# Reading a minibinder's interface with UPF0398 protein NCTC10713_01148

The target is UPF0398 protein NCTC10713_01148: MVSVLIVGYRNFDLGIFNDKDPRIKIIKKAIQRDLTRLLEEGAEWLIFTGNLGFEVWTLEVAKELQQDYDFQIATIFTFENQGESWNEANQEKLSRFKQVDFVKYAYPHYENPSQFRDYNHFLLSNTDGAYIFYDEENETNLKHLYQMMKKQEQYFIKQLTFDDLNEVAENFSEN

The starting design is a three-helix minibinder of 71 residues: SHMELFNKLLEIARKSYEEFLKYLNAGPEAFAKALAEFAGSLDTAKQILLANGVTEDDADIDIEKIERYIY

Co-folded model of the target and the binder:
């Protein structure tokens, strides 16, 4: 798997509104485990959409791993004006997604739902698989992209779930 | 039109989000109530879209775009 799409819950989906929330450390431990595995299995590109939450935490870990692994980071934003109305703290997080190896914008602005549908098709057609933080027991609008992934022939899905996070939390150690 | 409805719902959601932000540092009960009220406003926006003939898939996309716009 050469290119990996990174998508997942936003911080709003998880009820996390403090950057010092202890759940973030557990999530990032799981991300480090899973990204290291993907990189060792041949991942060369991590592809982000510039969303808050899981993508931000994954980008943080990915940039640390670039010190030890040779891979590229891309962000394919949906819209050129994505985040222009966000508060200052969230605009800072958005700017981190521009400080990557490749940046692309799909559309200048939102005009209709078909843009998102076409964008999702583009993402899946141009990646080999996904690393997704989504649990079927906690449905969000990610269900639509998740369902598309499951229907795509020969598409690899690495899924992070709440059970995985519970295991990481239970096995917490200095290692 | 659909975009006229979308823009009205976007403005309502923005005001609801701005109200929620006042409670970020409130105690846990007040914060949870404020979060529930904001989440309820997004659910109401979705129900309005559905009542106006927007399909559920398109309504979910509209809500995601609203969220990407206001945070």

On the target, the site includes an aromatic patch of F79, Y110 and F116, with P113, R117, N141 and H144 along one edge. Target loops supply N81, Q82 and W86, as well as R10, F12 and F17. The binder lays helix 3 across the patch, while helices 1 and 2 meet the loop carrying F12 and F17.

All structures and outcomes here are computed predictions, untested by experiment. Each round edits the parent sequence, meaning the best design so far.

## Helix 3 and the target's aromatic patch

Q: In round 1, is the binder edit R68->I expected to enhance or reduce affinity?

A: It is expected to enhance it, and I68 enters the parent sequence. Both residues hydrogen-bond to target W86 through their backbone, but isoleucine also rests against target Q82. A compact, nonpolar side chain probably fits here better than a long, charged one.

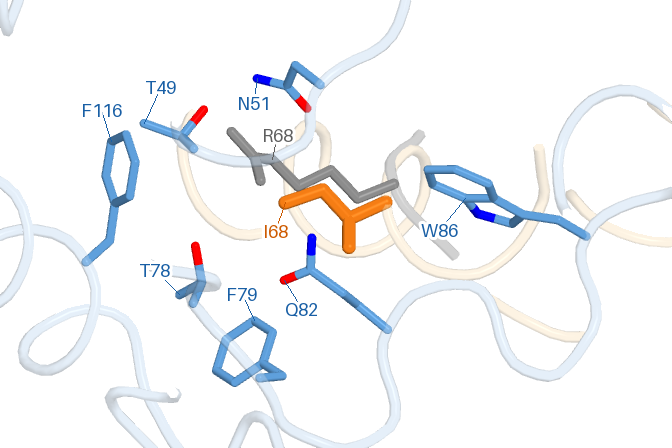
R68->I, with the old side chain in gray, the new one in orange, and target residues including F79, Q82 and W86 in blue. Throughout, dashed lines are the polar contacts of just the one model drawn; some don't hold up in repeat predictions, and the text doesn't count them.

Q: Round 2 tries E67->D: keep or toss, binding-wise?

A: Toss; predicted binding worsens. Glutamate and aspartate both form a salt bridge with target R10, so the contacts do not explain the loss. Aspartate is one carbon shorter and generally less comfortable in a helix, which may contribute.

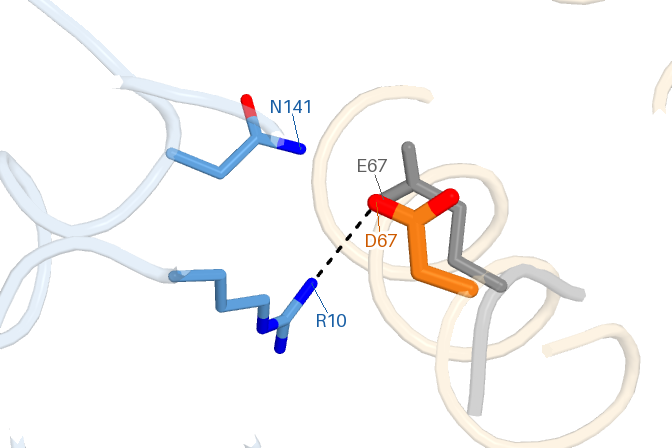
E67->D beside target R10 and N141.

Q: Does K65->Y, in round 3, damage binding to the target?

A: It doesn't; predicted binding is about the same, and the parent sequence retains K65. Tyrosine lies against target F79, Y110 and F116, just as lysine does. Elsewhere, binder Y69 gains a hydrogen bond to target E84 while binder R14 loses one to target S85. An extra ring among aromatic neighbours brings no automatic reward.

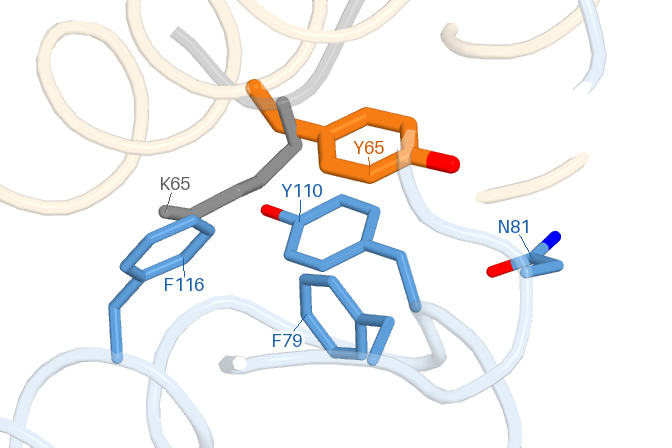
K65->Y among target F79, N81, Y110 and F116.

Q: Should we expect round 4's I68->S to raise affinity or lower it?

A: We should expect it to lower affinity, so I68 stays. Serine preserves the backbone hydrogen bond to target W86 but gives up the packing against Q82. Next door, binder Y69 loses its packing against target N81 and its bond to the backbone of Y110. A small polar group seems to leave this space underfilled.

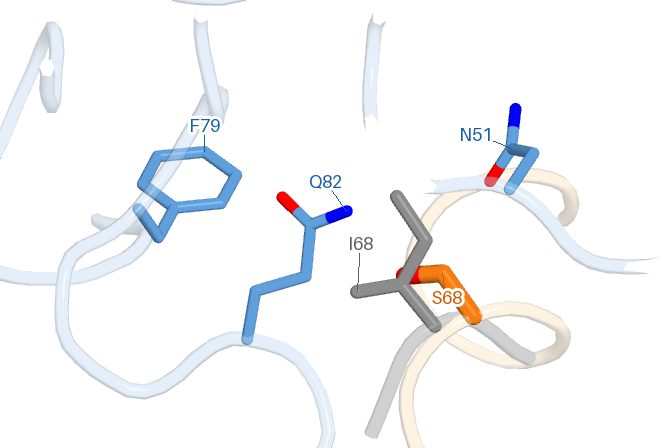
I68->S near target N51, F79 and Q82.

Q: Round 5 offers I61->V. For binding, do we keep it or toss it?

A: Toss it; modelled binding weakens. Isoleucine touches target Y110, P113, F116 and R117, whereas valine no longer reaches R117. Both are nonpolar and branched, so the likely cause is the reach lost with one carbon.

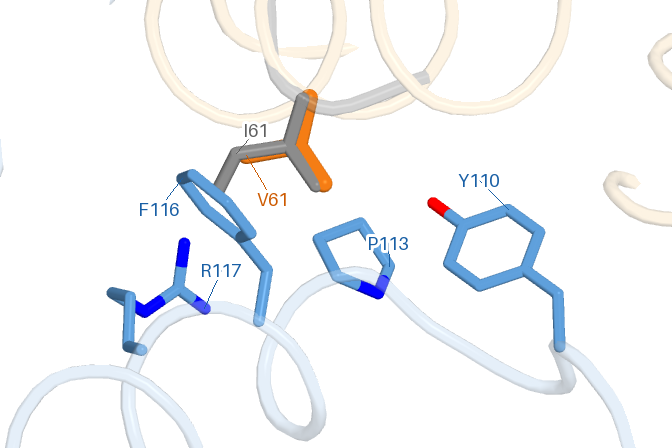
I61->V with target Y110, P113, F116 and R117.

Q: In round 6, does K65->V harm binding?

A: It doesn't; predicted binding improves greatly, and V65 joins the parent sequence. Valine holds on to target F79 and Y110, though it loses lysine's contact with F116. Meanwhile binder Y69 settles against target F79, and binder D60 hydrogen-bonds to target H144. Tyrosine also removes the charge, without benefit, so the advantage plausibly lies in a small hydrophobic side chain that lets the surrounding helix seat well.

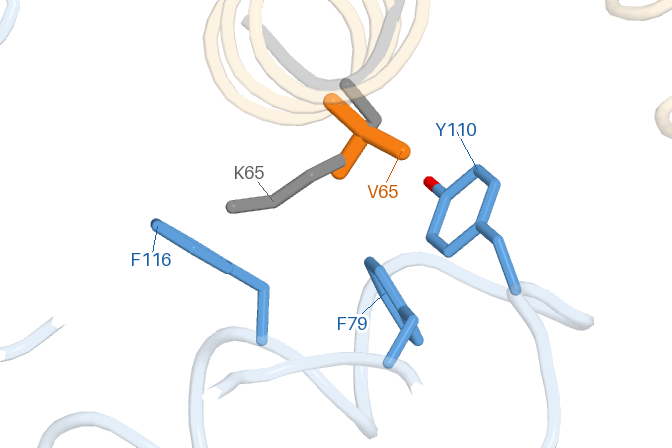
K65->V facing target F79, Y110 and F116.

## The C-terminal end and the flanking helices

Q: Round 7 combines P28->E, A39->K, E67->G and Y71->Q. Is the set expected to enhance or reduce affinity?

A: It is expected to enhance it, and all four edits pass into the parent sequence. Like the tyrosine, binder Q71 contacts target R10, L52 and N90. It drops a backbone bond to target N87, but adds packing against N51 and W86 and hydrogen bonds to N51 and the L52 backbone. A slim amide, able to donate and accept hydrogen bonds, may suit these loops.

Binder K39 bonds to the backbone of target F12, which alanine only grazes. Binder G67 gives up the salt bridge to target R10, and position 28 has no lasting target contact before or after. No single edit can take the credit.

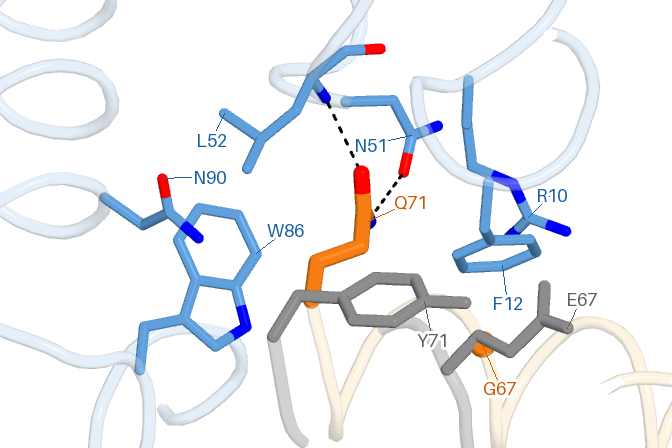
Y71->Q and E67->G with target R10, F12, N51, L52, W86 and N90.

Q: Round 8 brings F6->G, L35->F, D58->S and E64->R: keep or toss?

A: Toss; computed binding is far worse. Glycine removes the binder ring that leans on target Y110, and it may also loosen helix 1. Binder R64 still meets target F116 and adds N141 and L142, but the charge reversal ends the salt bridge to target R10. Binder S58 trades a salt bridge with target R117 for a hydrogen bond. Binder F35 lies against target F12, G15 and F17, which leucine only brushes, yet the set still fails. The blame cannot be pinned on any one edit.

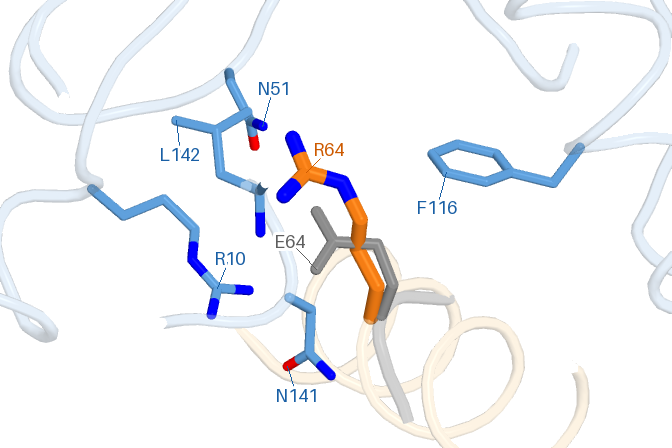
E64->R near target R10, F116, N141 and L142.

Q: Does round 9's I68->D damage binding?

A: It does; predicted binding suffers, and I68 remains. Aspartate retains the contacts with target Q82 and W86 and even adds a salt bridge to R10. However, the hydrogen bonds from binder K39 to target F12 and from binder Q71 to target N51 disappear. With arginine and serine also trailing isoleucine, this position appears to prefer a nonpolar group. Stripping water from a carboxylate may cost more than the salt bridge repays.

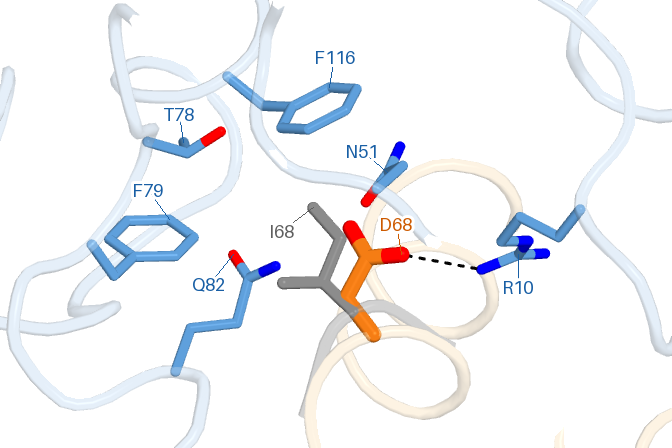
I68->D with target R10, F79, Q82 and F116.

Q: Are K39->R, I61->L, Y69->H and Q71->M, together in round 10, expected to strengthen affinity or weaken it?

A: They are expected to weaken it sharply, so the parent sequence stands. Binder Y69 nestles against target F79, N81, Q82 and Y110 within a web of hydrogen bonds. Histidine preserves only the F79 contact and a backbone bond to target S85. Binder M71 abandons glutamine's partners and touches target F12 instead.

Binder L61 keeps isoleucine's partners, and binder R39 adds a bond to the backbone of target D13. Positions 69 and 71 are therefore the likelier culprits, though neither is tested alone.

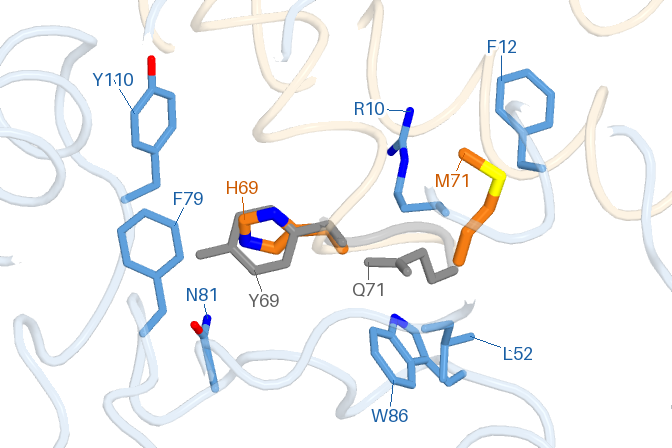
Y69->H and Q71->M amid target F12, L52, F79, N81, W86 and Y110.

## Around target P113 and H144

Q: Round 11 tries D58->M: keep or toss, as far as binding goes?

A: Either; predicted binding is essentially unaffected, and the parent sequence keeps D58. Methionine still sits against target P113 but cannot form aspartate's salt bridge with R117. That bridge may be worth little, or nonpolar packing may make up for it.

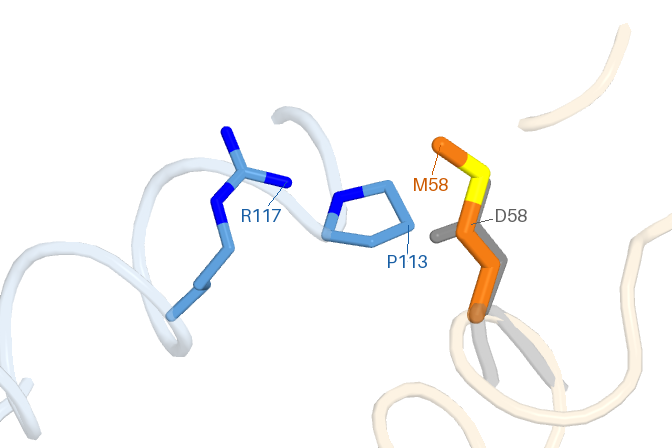
D58->M beside target P113 and R117.

Q: Does I61->M hurt binding in round 12?

A: It doesn't; modelled binding holds steady, and I61 stays. Methionine keeps target P113, F116 and R117 and extends to H144. Recall that valine falls short of R117. Together, these results suggest that the position needs enough hydrophobic reach, beyond which extra length adds little.

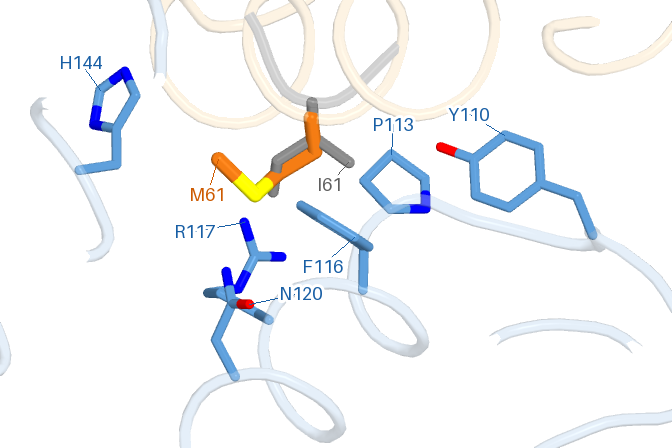
I61->M with target P113, F116, R117 and H144.

Q: Is round 13's D60->Q expected to enhance or reduce affinity?

A: It is expected to do neither, so D60 is retained. Aspartate touches and hydrogen-bonds to target N141 and H144, while glutamine makes only a hydrogen bond to N141. The lost contacts apparently contribute little on balance.

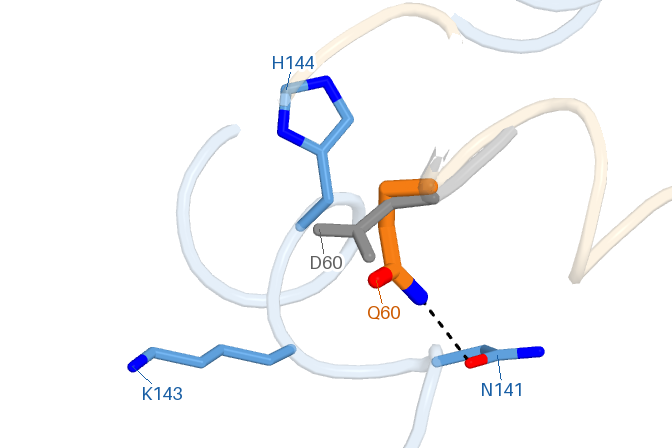
D60->Q near target N141, K143 and H144.

Q: Round 14 makes the edit H2->Y. Keep or toss?

A: Either; computed binding hardly moves, and the parent sequence keeps H2. Both rings rest on target P113 from the start of the binder's helix 1, and they seem to serve equally well.

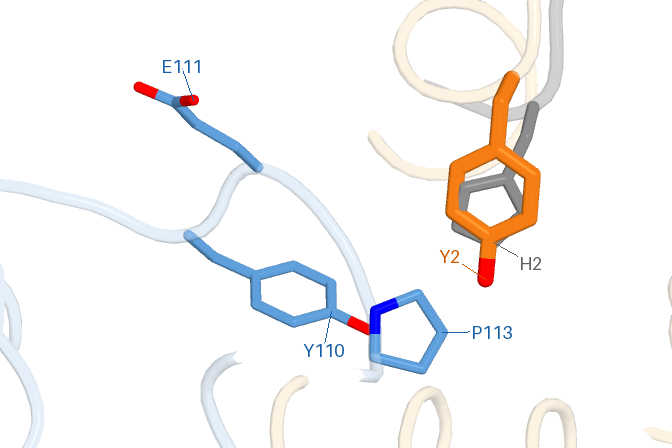
H2->Y beside target Y110, E111 and P113.

Q: Do L35->T, D60->T, D62->W and Q71->I, combined in round 15, damage binding?

A: They do; predicted binding suffers badly, and none is carried forward. Binder I71 touches target R10 and F12 but lacks glutamine's hydrogen bonds to N51, L52 and N90. Binder W62 loses aspartate's hydrogen bond to target Y110 and, for all its bulk, only skims the surface. Binder T60 retains just the packing against target H144, and binder T35 loses even leucine's glancing contacts. Lost polar pairings are a plausible cause, but the edits' effects cannot be separated.

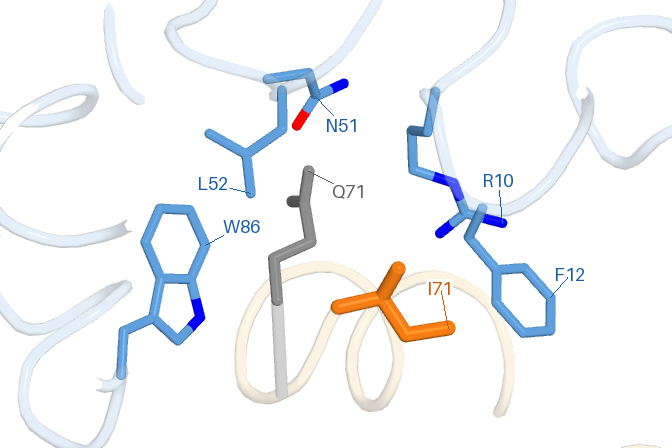
Q71->I with target R10, F12, N51, L52 and W86.

## The whole interface

The best design is the parent sequence from round 7, which is predicted to bind far better than the start. It carries P28->E, A39->K, K65->V, E67->G, R68->I and Y71->Q.

Its sequence is: SHMELFNKLLEIARKSYEEFLKYLNAGEEAFAKALAEFKGSLDTAKQILLANGVTEDDADIDIEVIGIYIQ

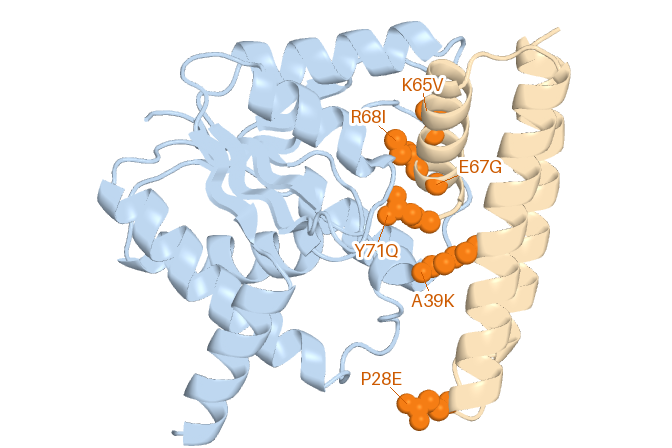
The final complex, with the target in pale blue, the binder in pale orange, and side chains that differ from the start as orange spheres.

So what does this target want? The predictions favor a well-fitted hydrophobic face on the binder's helix 3. That means a small valine at 65 against the target's aromatic patch, isoleucine at 68 beside target Q82, and isoleucine or methionine at 61, long enough to reach target R117. These preferences rest on single edits and are the best supported.

More tentatively, from grouped edits, the predictions favor binder Y69 and Q71, which combine packing with hydrogen bonds to the target's loops. The same caution applies to keeping binder F6 and D62 against target Y110, and an acid at binder position 64 opposite target R10. Binder Y17, F20, F31 and F38 provide aromatic cover for target F12 and F17, though no round varies them. Binder positions 2, 58 and 60 tolerate the single edits tried.

The predictions argue against a shorter side chain at binder position 61, a long or bulky one at 65, aspartate in place of glutamate at 67, and a charged or small polar one at 68.